# Mutating a nanobody against a mycobacterial O-methyltransferase

The target was a family 3 O-methyltransferase from Mycobacterium, possibly just one domain of it. The site took in its N-terminus, a strand with the loop that follows, and a neighbouring helix.

Target sequence: MAGPVDFVLLDGWKDMYLPVVKLLEPQLSPGALIVADNTEMADTQPYLDYVRNTENGYVSVNFRAREADSMEISCRV

Starting nanobody (VHH): QVQLQESGGGLVQAGGSLRLSCAASGRFSSPYIMGWFRQAPGKEREFVAAVLSSSGYTYNADSVKGRFTISRDNAKNTVSLQMNSLKPEDTAVYYCAALRLSDRISEDNYYWGQGTQVTVSS

Co-folded model of the target and the binder:
């Protein structure tokens, strides 16, 4: 993945969500979307805190798919 | 398939230094992230540091920032972790991890080593 990144879906180890985004951040294009699955799990909270803070350059919304399932959609601004 | 082999663990005095290495057998067809996690007895696994192959950019956990440096040898598919100013709190099993990047990043994208013990005595 040598060029700008427009989209990524995070669905792996939840404690890696934040490190992965931080490593990819310089390559994220304006308007890039990051979808994080299973955001109801506590291990995602450091990631959620980061992308929900607009000072970090993201606008985020959370979507509940079922009672125990949610995902966070973040846009690089 | 990729296999990871850690080396360089051991016993060291507080304030000392140690260098861990991780070699990957095989190659990824896409960009990848390689790095280190650690787990001390009775504690949750903790991210330490990682490097992105395509850019060489690194990211370090706050707890080790300024003391640990991750580096990558492109020719050998090897990452190293230089650990300086070691403290007893750094005592843990250190795991090498690799992540094959793709649009979807699932558990199938991750590869883990067997771990190497680092013990820092006071």
């Amino acid at each position: 993945m040598a060029g700008p990144v427009d989209f990524v879906l995070l669905d792996g180890w939840k404690d890696m969500y934040l490190p992965v985004v931080k490593l990819l951040e310089p390559q994220l294009s304006p308007g890039a979307l990051i979808v994080a699955d299973n955001t109801e799990m506590a291990d995602t909270q450091p990631y959620l805190d980061y992308v929900r803070n607009t000072e970090n350059g993201y606008v985020s919304v959370n979507f509940r798919a079922r009672e125990a399932d949610s995902m966070e959609i973040s846009c690089r601004v | 398939q990729v296999q990871l082999q850690e080396s360089g663990g051991g016993l060291v005095q507080a304030g000392g230094s140690l260098r861990l290495s991780c070699a990957a057998s095989g190659r990824f067809s896409s960009p990848y992230i390689m790095g280190w996690f650690r787990q001390a007895p009775g504690k949750e696994r903790e991210f330490v540091a990682a490097v992105l192959s395509s850019s060489g950019y690194t990211y370090n956990a706050d707890s080790v920032k300024g003391r640990f440096t991750i580096s990558r040898d492109n020719a050998k598919n090897t990452v190293s972790l230089q650990m300086n100013s070691l403290k007893p709190e750094d005592t843990a099993v250190y795991y090498c991890a690799a992540l094959r990047l793709s649009d979807r990043i699932s558990e199938d994208n991750y590869y883990w080593g067997q771990g190497t013990q680092v013990t820092v005595s006071s």

All structures and binding effects here came from computation rather than measurement. Numbering runs sequentially along each chain, with no antibody scheme. Mutations were always in the binder, and target residues are labelled as such. Each trial was made on, and compared with, the best design so far, called the template.

## 1. Positions 33 and 105

Carrying I to P at position 33 and I to F at position 105, the binder was predicted to be far weaker than the template. I33 in CDR1 had rested on target L23. I105 in CDR3 had sat against target V8, with backbone hydrogen bonds to target L9, D11 and G12. The variant could not be placed reliably, so backbone strain from proline and crowding from phenylalanine were only possibilities.

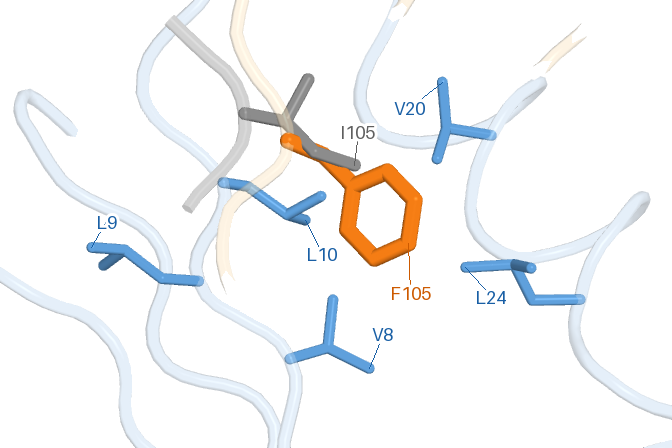
I to F at position 105 near target V8, L9, L10, V20 and L24, with the old side chain gray, the new one orange and target residues blue. Here and below, any dashes link polar atoms that lie close in one sampled model; the text follows the consensus of the predictions, so the two can differ.

## 2. Positions 59, 107 and 110

Introducing Y to Q at position 59, E to A at position 107 and Y to I at position 110 gave a steep decline in predicted binding. Y59 in CDR2 had covered target P19, K22 and L23. In CDR3, E107 had met target G12 and W13, and Y110 target W13 and M16. No dependable pose emerged, perhaps because so much contact surface went at once.

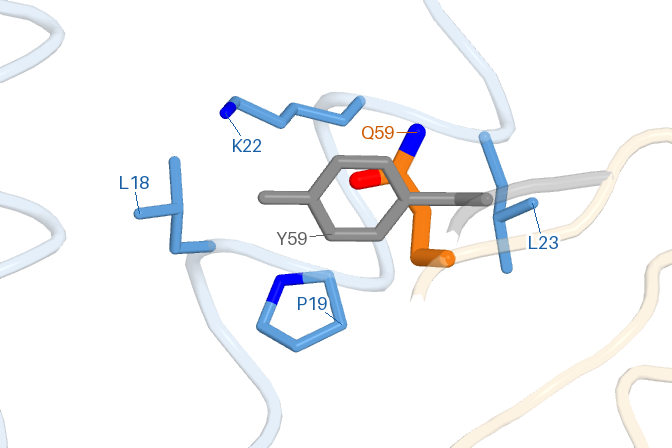
Y to Q at position 59, with target L18, P19, K22 and L23.

## 3. Positions 52 and 105

The mutations were L to S at position 52 and I to V at position 105, and the computed outcome was a decline. L52 in CDR2 had only grazed target L23, L24 and Q27, whereas I105 was closely engaged with the strand. Both nonpolar side chains shrank, but with the variant's placement uncertain, neither could be singled out.

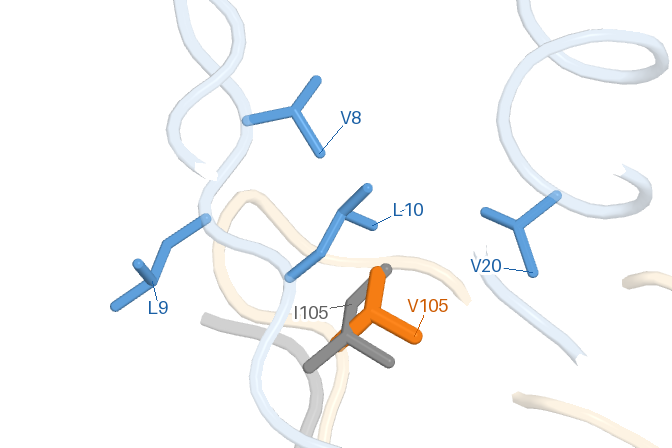
I to V at position 105, with target V8, L9, L10 and V20.

## 4. Positions 105 and 110

With I to V at position 105 and Y to P at position 110, binding was expected to weaken. V105 merely brushed target L9, D11 and G12, where isoleucine had made backbone hydrogen bonds. P110 kept target W13 but lost target M16. CDR3 seemed to have loosened at both positions.

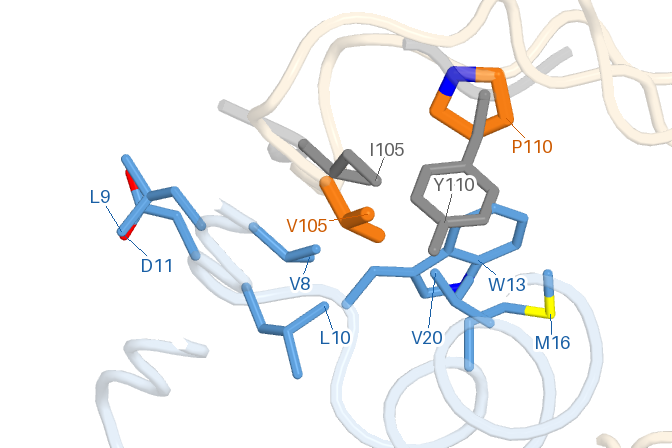
I to V at position 105 and Y to P at position 110, with target V8, L9, L10, D11, W13, M16 and V20.

## 5. Positions 59 and 110

When Y to V at position 59 and Y to F at position 110 were applied, modelled binding weakened sharply. Valine is probably too short to span target P19, K22 and L23 as tyrosine had. Phenylalanine kept the ring that had faced target W13 and M16, but not its hydroxyl. Without a trustworthy pose, the cause stayed open.

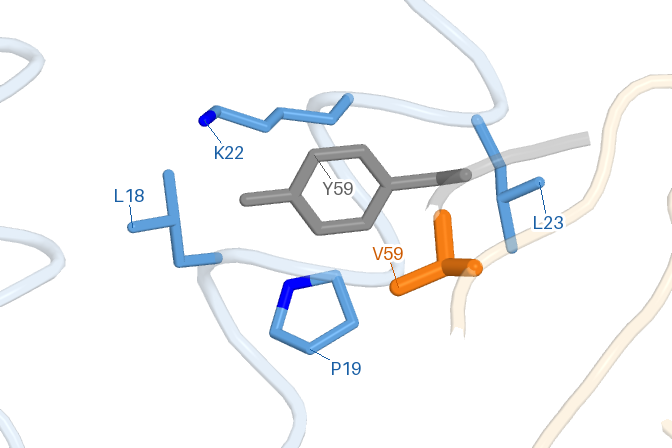
Y to V at position 59, with target L18, P19, K22 and L23.

## 6. Positions 50 and 102

Carrying A to V at position 50 and S to Q at position 102, the design was a much weaker binder in the prediction. A50 in CDR2 had lightly touched target L23, and S102 in CDR3 target M1 and V8. The variant found no settled placement. Light contact may not have meant spare room for larger side chains.

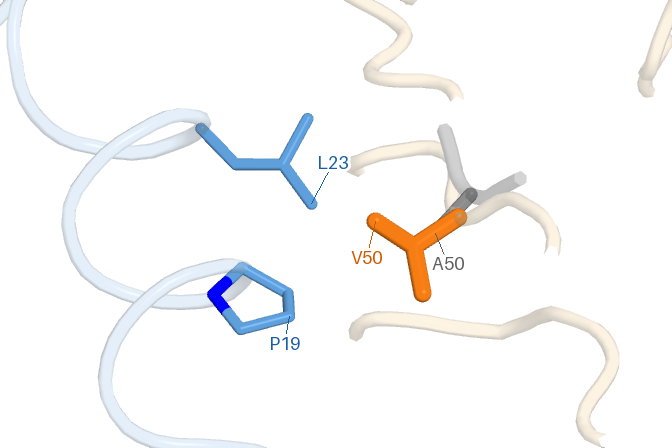
A to V at position 50, with target P19 and L23.

## 7. Positions 103, 105 and 106

Introducing D to Y at position 103, I to V at position 105 and S to A at position 106 lowered predicted binding. Y103 kept the backbone bond to target L9 and added contact with target F7, while position 106 remained marginal. V105 leaned on target L10 and still bonded to target L9, but lost target V8 and the bonds to target D11 and G12. Those losses plausibly outweighed the gains, which included framework contacts with target W13 and M16.

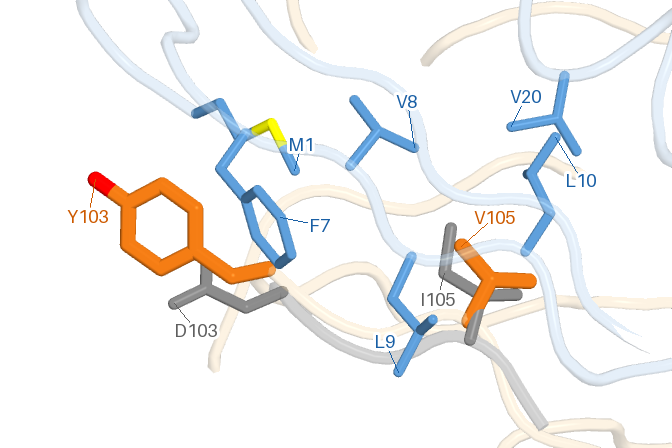
I to V at position 105 and D to Y at position 103, with target M1, F7, V8, L9, L10 and V20.

## 8. Positions 31 and 52

The binder received P to W at position 31 and L to S at position 52, and the computed outcome was an improvement. P31 in CDR1 had touched target M1, while W31 lay against target A2 and V5, where a broad ring could cover small nonpolar groups. S52 stayed in faint contact with target L23 and Q27.

Elsewhere, binder F47 gained target M16 and binder Y57 gained target K22. Binder R45 lost its salt bridge to target D15, while binder E44 escaped a like-charge approach to target D43. Tryptophan looked the likelier contributor but was not tested alone. Both mutations entered the template.

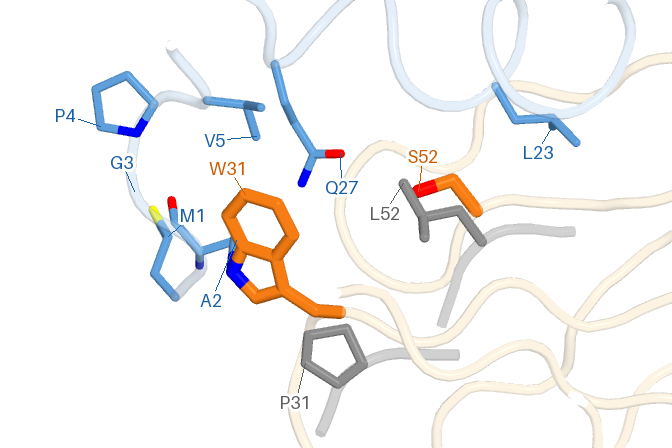
P to W at position 31 and L to S at position 52, with target M1, A2, G3, P4, V5, L23 and Q27.

## 9. Positions 33 and 110

With I to Y at position 33 and Y to K at position 110, binding was expected to weaken greatly. I33 had contacted target L23, and Y110 target W13. The new complex was too uncertain to inspect. Tyrosine may have crowded the helix, and lysine may have been a poor substitute for an aromatic ring.

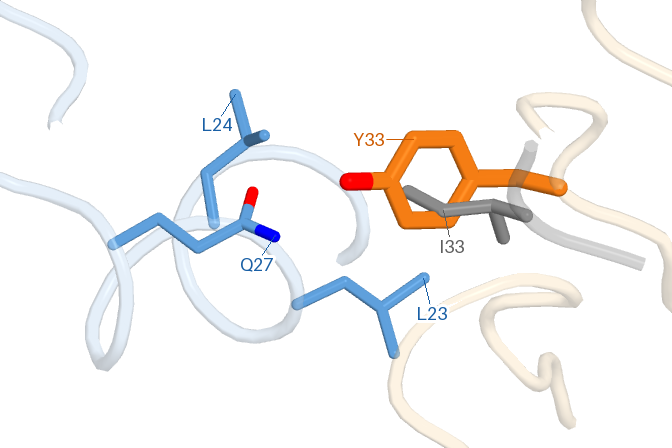
I to Y at position 33, with target L23, L24 and Q27.

## 10. Positions 30 and 101

When S to F at position 30 and L to S at position 101 were applied, predicted binding fell a long way. S30 in CDR1 had skimmed target M1 and A2, and L101 in CDR3 had nestled against target L24. No reliable pose resulted. Losing the leucine pairing was a plausible cost, as was added bulk near the target's N-terminus.

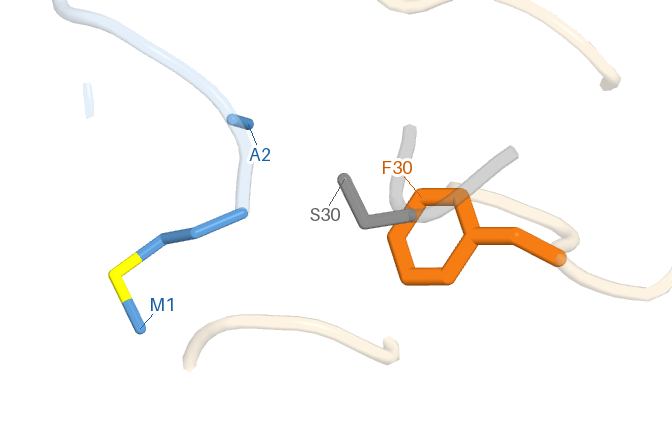
S to F at position 30 beside target M1 and A2, with the variant laid onto the earlier design's pose.

## 11. Positions 30, 55 and 106

Carrying S to A at position 30, S to M at position 55 and S to A at position 106, the binder was predicted to be weaker. The alanines kept the serines' faint contacts. M55 in CDR2 gave up the serine's seat on target P26 and only brushed target Q27, while binder Y57 lost target K22 and L23. That suggested a poorer CDR2 fit.

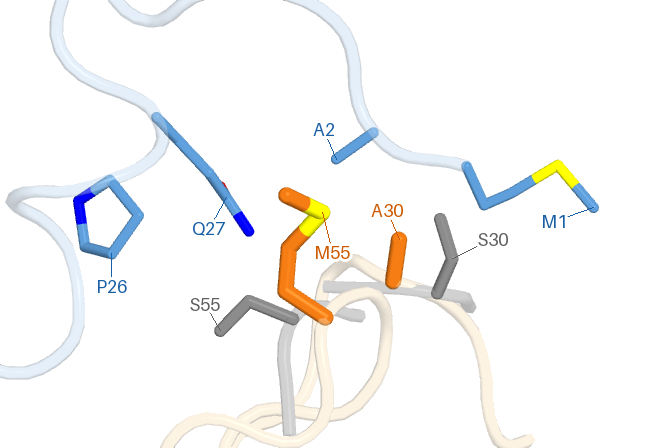
S to A at position 30 and S to M at position 55, with target M1, A2, P26 and Q27.

## 12. Positions 57, 59 and 109

Introducing Y to R at position 57, Y to D at position 59 and N to S at position 109 improved modelled binding. The tyrosines had together covered target P19, K22, L23 and P26. Now the pose shifted, and both replacements met target P26. R57 also hydrogen-bonded to that residue's backbone, a good use of arginine near a helix end, where carbonyls are often free.

Binder I33 gained target L24 and Q27, binder F37 moved from target M16 to P19, and binder F47 left both. D59 sat near the like charge of target E25, and position 109 had no lasting contact before or after, so the gain probably reflected the overall reseating. All three mutations joined the template.

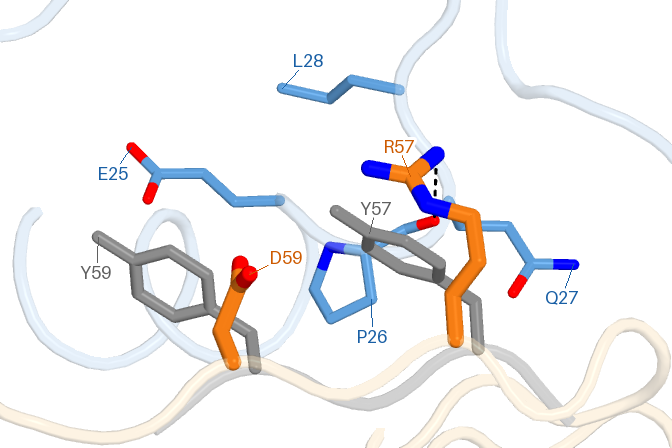
Y to R at position 57 and Y to D at position 59, with target E25, P26, Q27 and L28 and the old binder laid onto the new pose.

## 13. Positions 50 and 52

The mutations were A to E at position 50 and S to G at position 52, and the computed outcome was a large decline. Both original residues had contacted target P26, and neither replacement did. The pose moved, with E50 meeting target P19 and L23 and bonding to the backbone of target V20. Binder I33 lost target L24 and Q27. A carboxylate on this nonpolar face was probably costly, though glycine may have contributed.

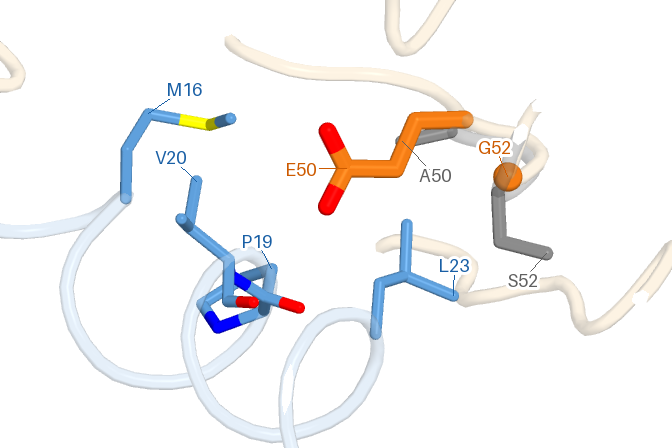
A to E at position 50 and S to G at position 52, with target M16, P19, V20 and L23 and the old binder laid onto the new pose.

## 14. Positions 59 and 102

With D to G at position 59 and S to M at position 102, binding was expected to weaken. Glycine removed the charge near target E25 but hardly reached target P26, and binder R57 lost its hydrogen bond there. M102, like serine, only grazed target V8. Support around target P26 may have mattered more than relieving the repulsion.

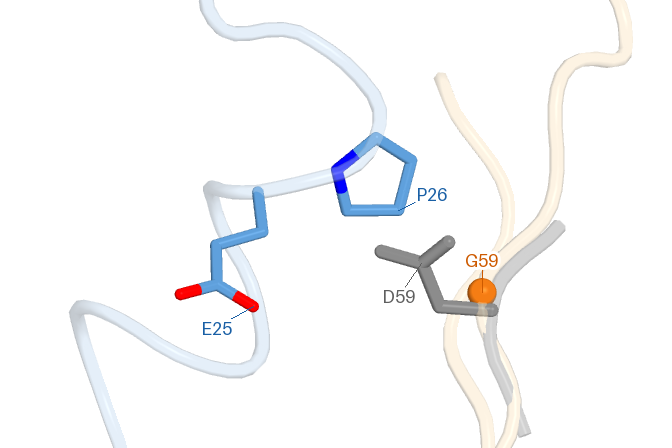
D to G at position 59, with target E25 and P26.

## 15. Positions 59 and 105

When D to Y at position 59 and I to V at position 105 were applied, predicted binding dropped heavily. The restored tyrosine neither recovered its old contacts nor held target P26. Valine kept backbone bonds to target L9 and D11, but lost the one to target G12 and isoleucine's nonpolar contacts with target V8, L10 and V20. Binder Y110 also lost a backbone-directed bond to target W13. Isoleucine's extra carbon appeared to help fill the space between strand and helix.

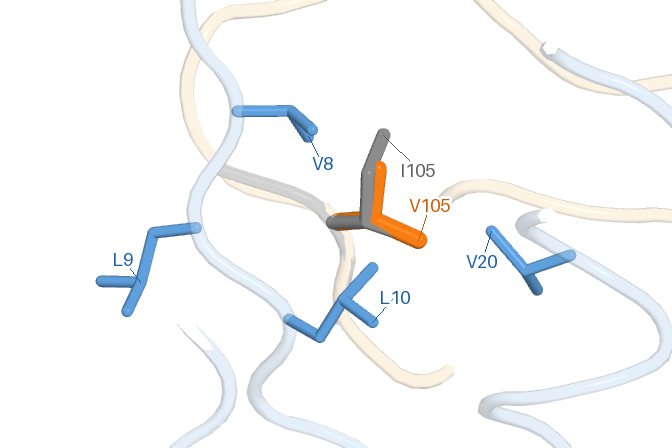
I to V at position 105, with target V8, L9, L10 and V20.

## 16. Positions 102 and 103

Carrying S to R at position 102 and D to E at position 103, the binder was predicted to be about as strong as the template. R102 remained at the fringe of target V8. E103 kept the backbone bond to target L9 and reached target F7, while binder S54 lost target M1. Backbone bonding needs no particular side chain, which may explain the tolerance. The template stayed unchanged.

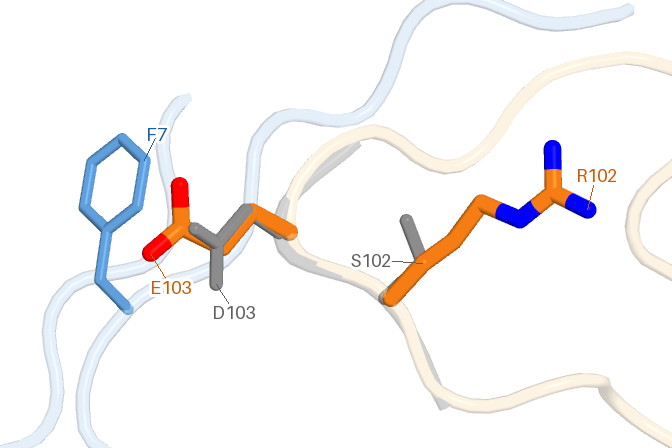
D to E at position 103 and S to R at position 102, with target F7.

## 17. Positions 33 and 54

Introducing I to L at position 33 and S to T at position 54 improved predicted binding. L33 kept target L24 and Q27 but released target L23. T54 in CDR2 stayed on target M1 without serine's hydrogen bond to the backbone of target A2, which binder S30 now supplied. Binder S52 gained a hydrogen bond to target Q27, and binder L101 traded target Q27 for V5. These modest shape changes apparently let neighbours settle better, and both entered the template.

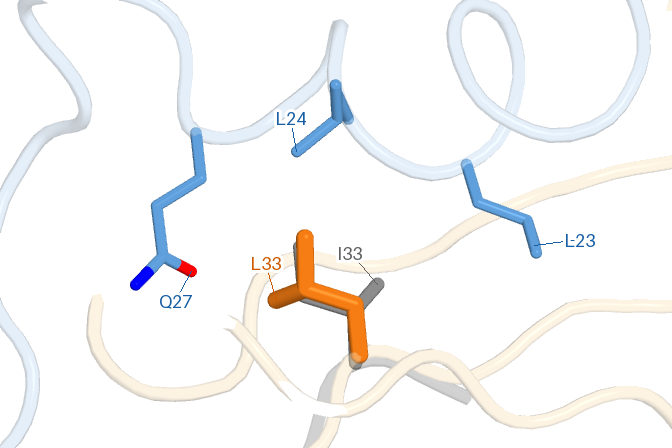
I to L at position 33, with target L23, L24 and Q27.

## 18. Positions 57 and 103

The binder received R to V at position 57 and D to N at position 103, and the computed outcome was a large decline. V57 only skimmed target K22, L23 and P26, where arginine had sat firmly on the proline. N103 kept the bond to target L9 and added one to the backbone of target F7. The pose shifted, pulling binder S30 and W31 off target A2 and binder L33 off target L24. Since position 103 had gained contact, losing arginine was the likelier cause.

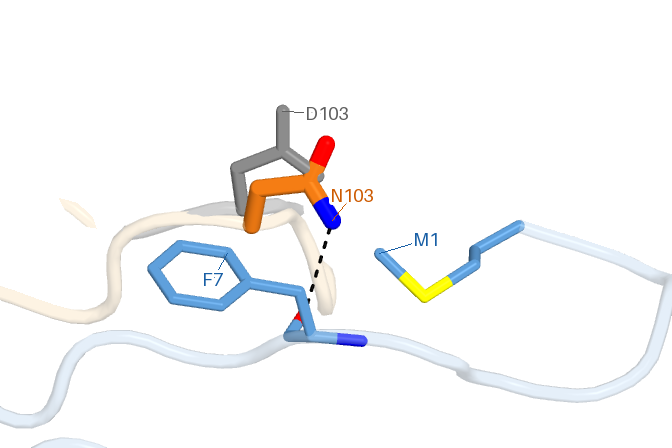
D to N at position 103, with target M1 and F7.

## What the predictions favored

The best design came from trial 17 and combined the mutations of trials 8, 12 and 17. It was predicted to bind far better than the start, with a confidently modelled interface.

Final sequence: QVQLQESGGGLVQAGGSLRLSCAASGRFSSWYLMGWFRQAPGKEREFVAAVSSTSGRTDNADSVKGRFTISRDNAKNTVSLQMNSLKPEDTAVYYCAALRLSDRISEDSYYWGQGTQVTVSS

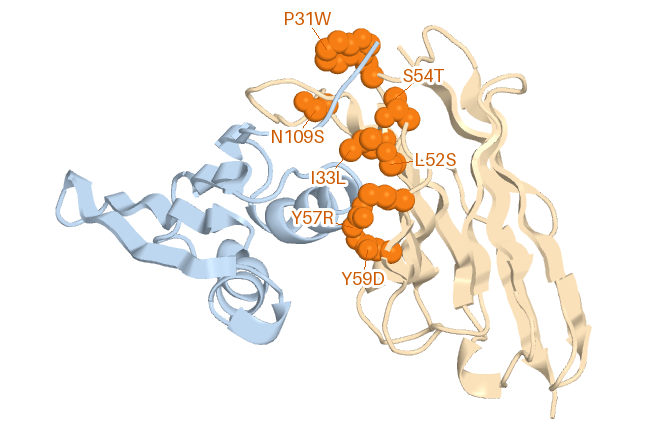
The whole final complex, with the target pale blue, the binder pale orange and side chains that differ from the start as orange spheres.

The predictions favored a CDR3 running along the target strand, with binder positions 103 and 105 making backbone bonds and binder R104 forming a salt bridge with target D11. Every variant that replaced binder I105 or Y110 fared worse, although always alongside other mutations. Isoleucine suited target V8, L10 and V20, and tyrosine suited target W13, M16 and V20.

The target helix favored nonpolar partners: binder L33, F37, A50 and L99. Target P26 and Q27 suited small polar residues at binder positions 52 and 53, with R57 and D59 alongside. At the target's N-terminus, the favored set was binder S30, W31, T54 and L101.

The predictions argued against shortening binder position 105, enlarging position 50, putting proline or tyrosine at position 33, or giving up contact with target P26. Added contact with target F7 never came with an improvement, and a residue suited to one pose, such as binder Y59, could not be counted on in another.